The starting design was a 94-residue minibinder that lay against a bacterial toxin, possibly a single domain of it, along its second and third helices. None of the binders described here was made or assayed, and all structures and effects on binding are predictions.

Target sequence: MRNKRIEFNTEKNDWLKKERGISFEEVIRAIESEAGLLDDVQHSLHKHQHVFVINMRGYAYNVPYVEDEEKIFLKTAYPSRKAKKIYKLK

Starting binder sequence: QDPSNYTRREVRRAKRELRRRLERLGRRLERERRRPRVNVRRLERLEKQLGYLVLDLIVLVDAPKVTEAEKREIEAMINAAEEAVVTIMKMLRQ

Modelled complex:
């Protein structure tokens, strides 16, 4: 379990809720759960860029984020067919 | 690429290039939407390319020399790329 606080842009969260029916609050619950966090990858060319791969409601999402010494900052969340297939989500 | 080192010229060039990538991928998706049958491999390739575009836009939007107006523009491009991915997902569920 990570010790850093997780933050996000509230305007983006509002957009995700309105346009996509998902929220960063839901994303955070998945990241912090044993079954919800599928992978955590560091971008090979942009070392400060990371992507959580999560299971949310039975579907896989990519969640790009940046991290500093005190916090993780979520940038967005969008679905991933590749991860759905890799992790055989129903 | 380290966005902290971009000059104003490099920011403008990168923004222009990423916008062109978004437009090209958008046209490819529109062509796929017009086809009578879904081609799974082509849509999966589009999804992958849109994902890379989202990451490149995220890197650019945090560059120090990006103006507030440009930040809003880049954020709109991120949203558009994400919606394109959602459209692909909906097509693949058929």
């Amino acid at each position: 379990m990570r010790n850093k606080r997780i933050e996000f842009n509230t305007e983006k969260n509002d957009w995700l809720k309105k346009e996509r029916g998902i929220s960063f609050e839901e994303v955070i619950r998945a990241i912090e759960s044993e079954a919800g966090l599928l992978d955590d990858v560091q971008h090979s060319l942009h070392k400060h860029q990371h992507v959580f791969v999560i299971n949310m409601r039975g579907y896989a999402y990519n969640v790009p984020y940046v991290e500093d010494e005190e916090k993780i900052f979520l940038k967005t969340a969008y679905p991933s067919r590749k991860a759905k297939k890799i992790y055989k989500l129903k | 690429q380290d966005p902290s080192n971009y000059t104003r010229r490099e920011v403008r060039r990168a923004k222009r290039e990423l916008r062109r990538r978004l437009e090209r991928l958008g046209r490819r998706l529109e062509r796929e939407r017009r086809r009578p049958r879904v081609n799974v491999r082509r849509l999966e390739r589009l999804e992958k390319q849109l994902g890379y575009l989202v990451l490149d836009l995220i890197v650019l939007v945090d560059a120090p020399k990006v103006t507030e107006a440009e930040k809003r523009e880049i954020e709109a491009m991120i949203n558009a790329a994400e919606e394109a991915v959602v459209t692909i997902m909906k097509m693949l569920r058929q």

On helix 2, Glu44 formed salt bridges with target Arg81 and Lys85, and Asp62 with target Lys75. Between them, Val54, Leu55, Ile58 and Val59 covered a target surface that included His46, Pro64 and Tyr78. On helix 3, Asn79, Glu82 and Glu83 faced target Lys12, Trp15 and Arg20, while Val85, Val86, Met89 and Leu92 followed the target loop from Tyr78 to Arg81. This binder was the first reference, meaning the best design so far, from which each new design was made and against which it was judged.

## Design 1: Glu47Lys/Glu83Gln

Glu47Lys/Glu83Gln made the modelled interaction much weaker. In the reference, Glu47 had hydrogen-bonded to the backbone of target Arg81, and Glu83 had paired with target Arg20 while resting on Trp15. The variant could not be placed reliably, so its contacts are unknown. Shifting charge toward positive probably suited this basic surface poorly, although neither mutation was tested alone.

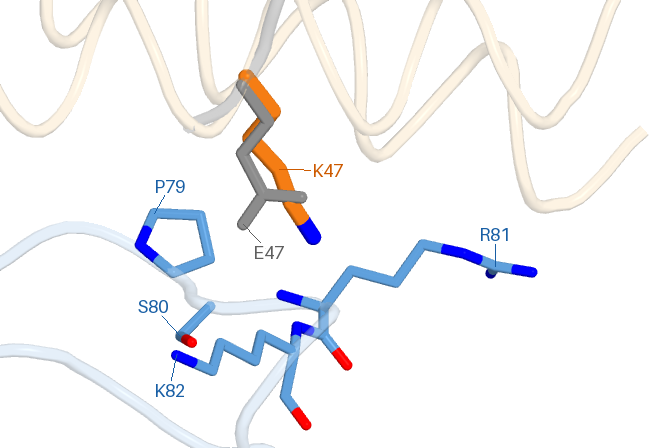
Glu47Lys overlaid on the reference pose, with the old side chain in gray, the new in orange, and target Pro79, Ser80, Arg81 and Lys82 in blue. Dashes in these pictures mark polar contacts in a single prediction; only those that persist from model to model count as bonds in the text.

## Design 2: Glu83Asp/Leu92Asn

With Glu83Asp/Leu92Asn, the modelled interaction weakened. The shorter Asp83 kept the salt bridge to target Arg20 but no longer reached Trp15. Asn92 lay against target Arg81 as leucine had, while binder Met89 lost contact with that arginine. Reduced nonpolar packing at either site may explain the decline.

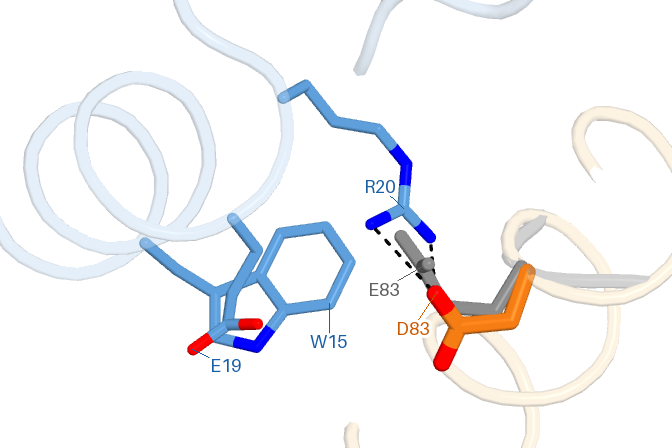
Glu83Asp beside target Trp15, Glu19 and Arg20.

## Design 3: Glu82Tyr

The single mutation Glu82Tyr greatly weakened the predicted interaction. Glu82 had formed salt bridges with target Lys12 and Arg20, hydrogen-bonded to Thr76, and packed against Thr76 and Tyr78. No dependable binding geometry emerged with tyrosine, suggesting that a bulky, neutral ring could not replace a carboxylate between these positive groups.

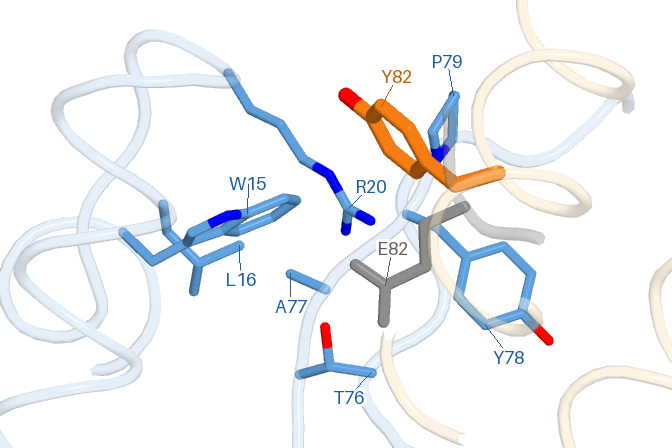
Glu82Tyr among target Trp15, Leu16, Arg20 and Thr76 to Pro79.

## Design 4: Glu47Ala/Glu82Asp

The modelled interaction became far weaker with Glu47Ala/Glu82Asp, and the binder's placement was uncertain. Alanine cannot make the side-chain hydrogen bond that Glu47 had offered target Arg81. Aspartate preserved the charge at position 82 but may have been too short to span target Lys12, Arg20 and Thr76. The two effects could not be separated.

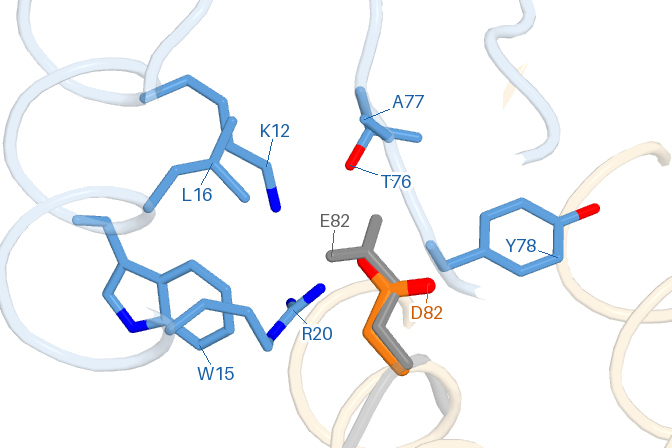
Glu82Asp overlaid on the reference pose, near target Lys12, Arg20, Thr76 and Tyr78.

## Design 5: Glu44Gln/Asn79Ile

Glu44Gln/Asn79Ile gave a weaker modelled interaction. Gln44 still touched target Arg81 but, being neutral, lost the salt bridges to Arg81 and Lys85. Ile79 stayed against target Trp15 without asparagine's hydrogen bond to Lys12. Both sites thus surrendered polar interactions, a plausible cause of the loss, though packing also shifted elsewhere.

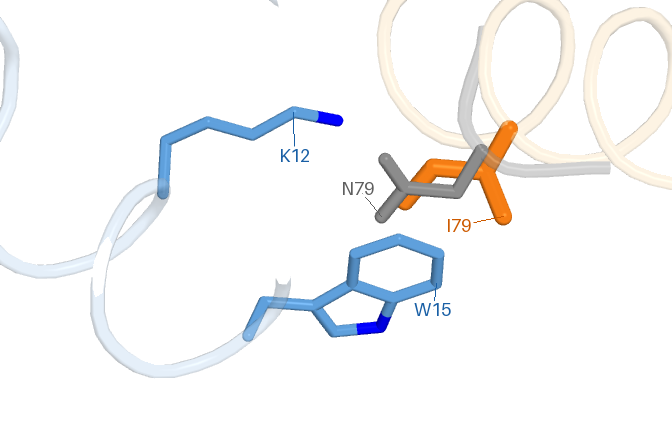
Asn79Ile beside target Lys12 and Trp15.

## Design 6: Glu44Asp

Glu44Asp strengthened the modelled interaction, and this design became the reference. Aspartate retained the salt bridges to target Arg81 and Lys85 while giving up glutamate's packing against Arg81. Elsewhere, binder Glu82 gained packing against target Arg20, and binder Leu55 and Met89 lost contact with target His43 and Arg81, respectively. A shorter, less flexible acid may hold the same ion pairs at a lower entropic cost, but the contacts alone do not explain the gain.

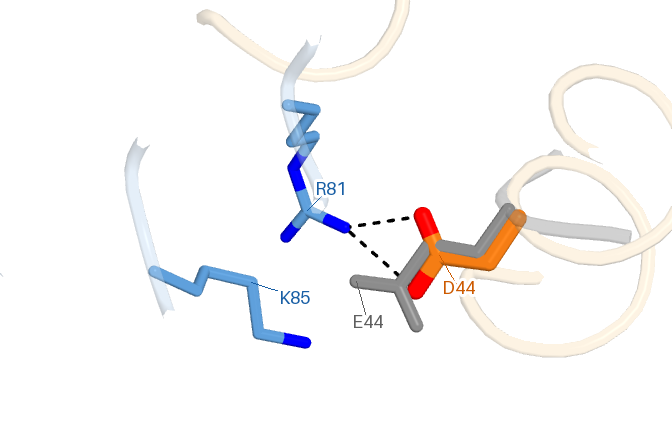
Glu44Asp with target Arg81 and Lys85.

## Design 7: Arg93Lys

After Arg93Lys, the modelled interaction was essentially unchanged, and the mutation was not retained. Arg93 had only grazed target Tyr59. Lysine found no lasting partner, and binder Met89 also lost its contact with that tyrosine, which suggests that this edge of the interface contributed little.

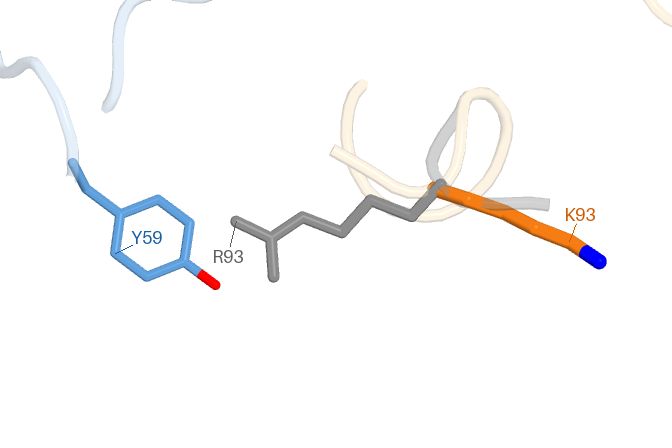
Arg93Lys near target Tyr59.

## Design 8: Val59Asn/Asn79Ile

Val59Asn/Asn79Ile left the predicted interaction about as strong as before, so the reference stood. Val59 had packed against target His46 and Gln49, whereas asparagine merely brushed Gln49. Ile79 again kept target Trp15 and lost the hydrogen bond to Lys12. Its apparent tolerance here points to Glu44Gln as the likelier liability in design 5, although the backgrounds differed.

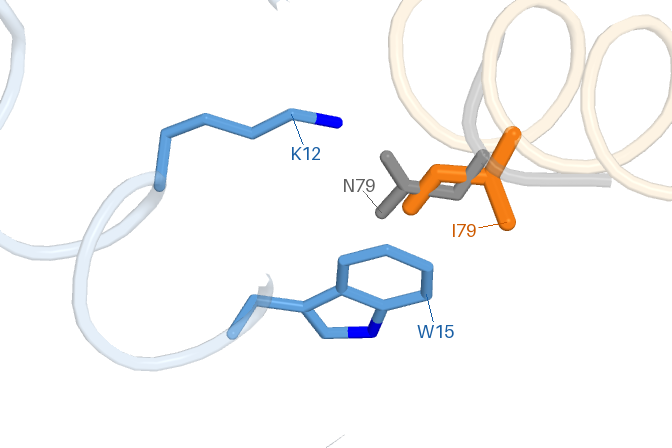
Asn79Ile with target Lys12 and Trp15.

## Design 9: Ile58Leu/Glu83Met

The modelled interaction grew stronger with Ile58Leu/Glu83Met, and both mutations joined Asp44 in the new reference. Leu58 contacted target Pro64 and Lys75, as isoleucine had. Met83 gave up the salt bridge to target Arg20 and packed against both Trp15 and Arg20. Methionine's flexible, nonpolar chain is well suited to an indole ring and the aliphatic stem of an arginine, but a better fit of leucine could equally have contributed. The gain came despite some lost packing, including that of binder Leu55 on target Val51 and binder Val85 on target Tyr78.

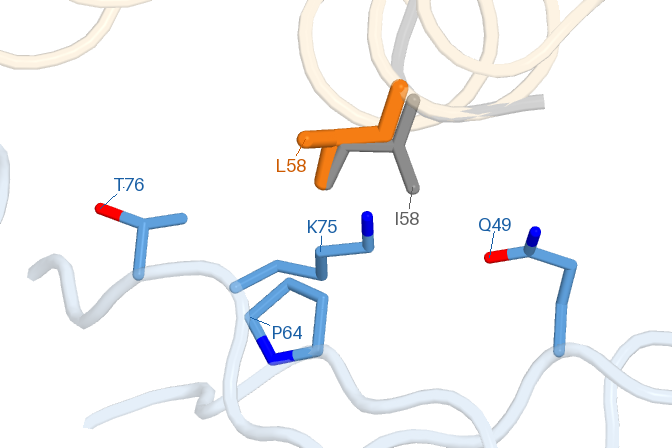
Ile58Leu among target Gln49, Pro64, Lys75 and Thr76.

## Design 10: Asp44His/Leu58Gly

Asp44His/Leu58Gly sharply weakened the modelled interaction. His44 hydrogen-bonded to and leaned on target Arg81, but the salt bridges to Arg81 and Lys85 were gone. Gly58, lacking a side chain, lost target Pro64 and scarcely reached Lys75. Lost charge pairing, lost packing and glycine's tendency to destabilize helices could all have played a part.

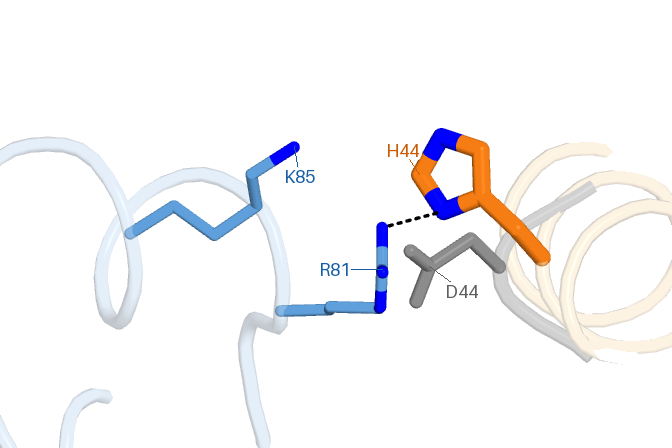
Asp44His beside target Arg81 and Lys85.

## Design 11: Glu82Lys/Arg93Leu

A much weaker modelled interaction followed Glu82Lys/Arg93Leu, with no trustworthy pose from which to read contacts. Arg93 had rested on target Tyr59 in this reference. The charge reversal is the more likely cause, since it put a positive side chain where Glu82 had paired with target Lys12 and Arg20, but a contribution from Leu93 cannot be excluded.

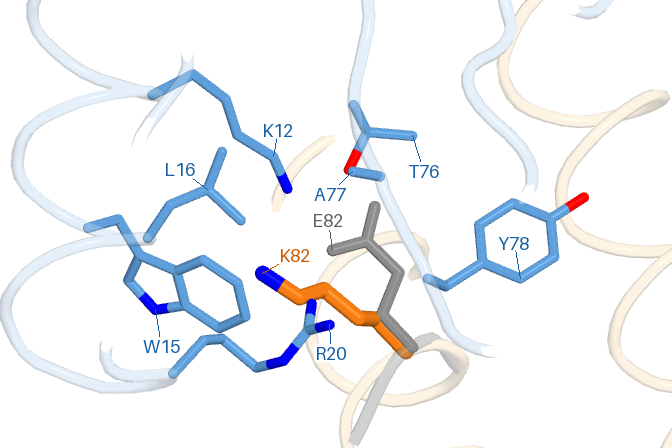
Glu82Lys overlaid on the reference pose, near target Lys12, Arg20, Thr76 and Tyr78.

## Design 12: Asn79Phe

On its own, Asn79Phe made the predicted interaction far weaker. Phenylalanine kept contact with target Trp15 but lost the hydrogen bond to Lys12, and binder Met83 came away from target Arg20. Isoleucine had forfeited the same hydrogen bond without evident cost in design 8, so the ring's bulk may have been the greater problem, perhaps by disturbing the neighbouring methionine.

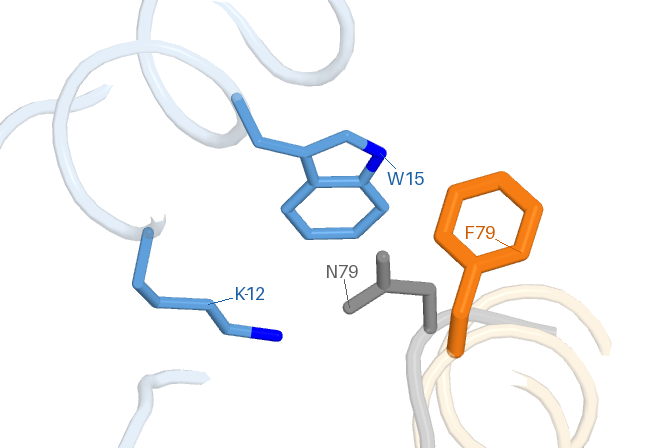
Asn79Phe beside target Lys12 and Trp15.

## Design 13: Asp44Glu/Glu47Ser

Asp44Glu/Glu47Ser produced no clear change in the modelled interaction and was not carried forward. Glu44 maintained the salt bridges to target Arg81 and Lys85 and regained packing on Arg81. Ser47 made no persistent contact, whereas Glu47 had touched target Ser80 and Arg81 and hydrogen-bonded to the latter's backbone. Those contacts therefore seemed dispensable, at least with glutamate at position 44.

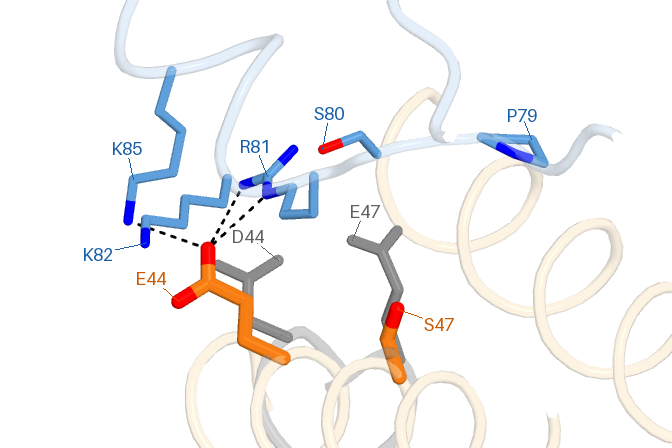
Asp44Glu/Glu47Ser with target Pro79, Ser80, Arg81, Lys82 and Lys85.

## Design 14: Leu58Met/Leu92Gln

With Leu58Met/Leu92Gln, the modelled interaction was greatly weakened. Met58 kept target Pro64 and Lys75 and also reached Thr76, while the polar Gln92 retained only a marginal contact with target Arg81, where leucine had packed. Binder Asp44 also lost its salt bridge to target Lys85. Loosening around Arg81 and Lys85 may have been responsible, or methionine may have fitted poorly despite its longer reach.

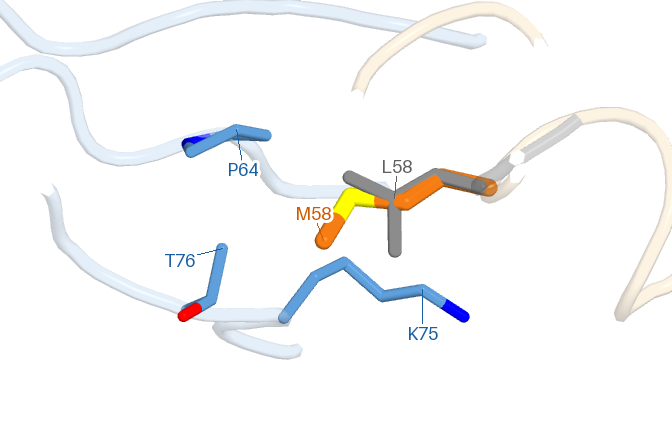
Leu58Met among target Pro64, Lys75 and Thr76.

## Design 15: Gly51Thr

The predicted interaction held steady with Gly51Thr, and the reference was kept. Threonine settled against target Tyr78, which glycine had hardly touched. Filling this space added contact without a discernible benefit.

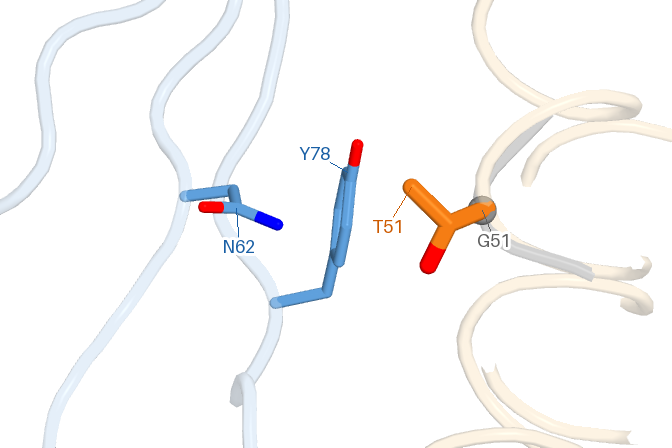
Gly51Thr near target Asn62 and Tyr78.

## Design 16: Val85Met/Arg93Lys

Val85Met/Arg93Lys made little difference to the modelled interaction and was not adopted. Met85 kept valine's contact with target Pro79 and extended to Tyr78, while Lys93 lost arginine's contact with target Tyr59. The effects may have cancelled, or both may have been small, as Arg93Lys alone had been earlier.

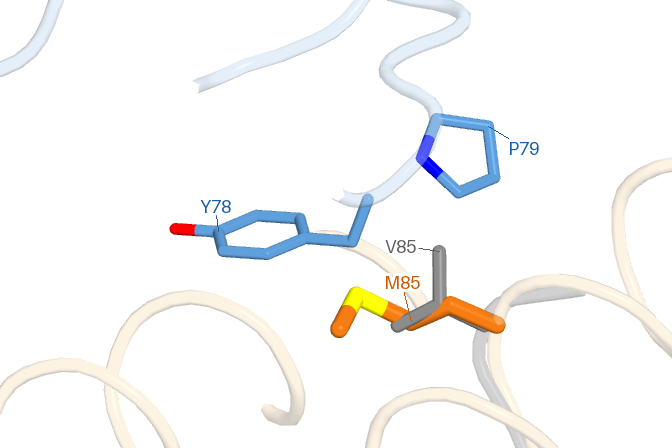
Val85Met beside target Tyr78 and Pro79.

## Design 17: Val59Leu

Val59Leu left the modelled interaction at about the same strength, and valine was retained. Leucine occupied the same site on target His46 and Gln49, and binder Leu55 gained packing and a backbone hydrogen bond with Gln49. The site appeared to accept a larger aliphatic side chain without rewarding it.

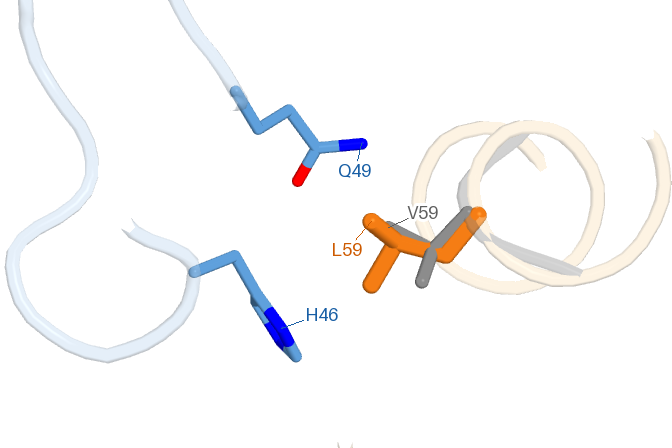
Val59Leu with target His46 and Gln49.

## Design 18: Asn79Asp

Asn79Asp weakened the modelled interaction. Aspartate remained against target Trp15 and turned the hydrogen bond to Lys12 into a salt bridge, so the contacts do not account for the result. Possibly another carboxylate was unfavourable close to binder Glu82, which already paired with that lysine.

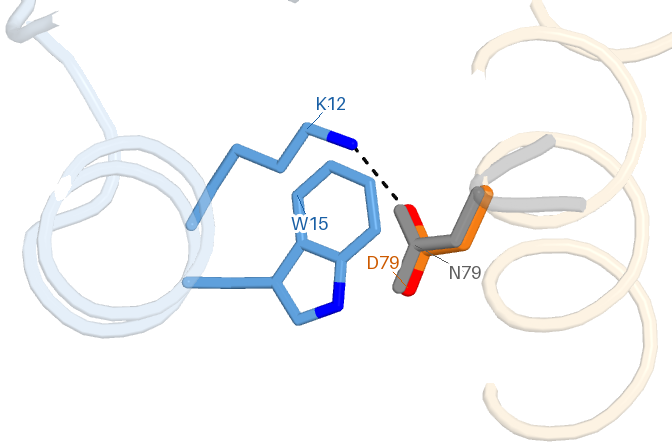
Asn79Asp beside target Lys12 and Trp15.

## The final design and the target's preferences

The best binder was design 9, which carried Glu44Asp/Ile58Leu/Glu83Met. Its interface was confidently modelled, and its predicted interaction was much stronger than that of the starting design.

Final binder sequence: QDPSNYTRREVRRAKRELRRRLERLGRRLERERRRPRVNVRRLDRLEKQLGYLVLDLLVLVDAPKVTEAEKREIEAMINAAEMAVVTIMKMLRQ

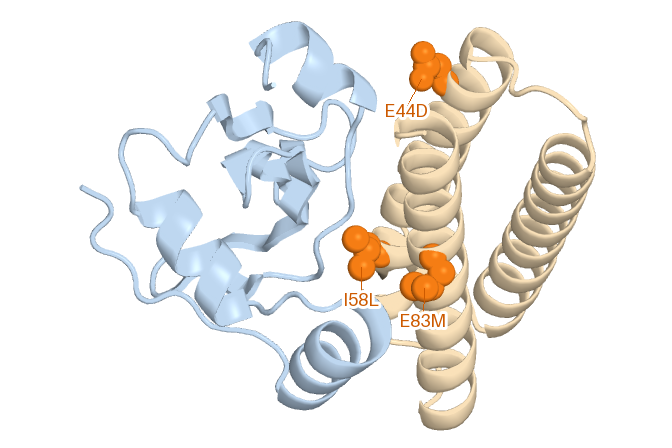
The final complex, with the target in pale blue, the binder in pale orange, and side chains that differ from the start as orange spheres.

The predictions favoured a binder that met the target's basic residues with well-placed acids and covered the surface between them with nonpolar side chains. Binder Glu82, between target Lys12, Arg20 and Thr76, appeared central: every design that altered it lost a reliable pose, although only tyrosine was tested alone. Binder position 44 favoured an acid facing target Arg81 and Lys85, with aspartate ahead of glutamate in the direct comparison. Leu58, against target Pro64 and Lys75, and Met83, against target Trp15 and Arg20, were favoured as a pair. At binder position 79, nothing tried surpassed the small, neutral asparagine. Val54, Leu55, Asp62, Val86 and Met89 also contacted the target but were never varied.

The predictions argued against replacing Glu82, removing the charge at position 44, or putting phenylalanine or aspartate at position 79. Glycine or methionine at 58 and polar amides at 92 were also suspect, though this evidence, like that for the charge at 44, came from double mutants. Binder positions 51, 59, 85 and 93 tolerated some changes, as position 47 did serine, but extra contact at these sites did not by itself strengthen the modelled interaction.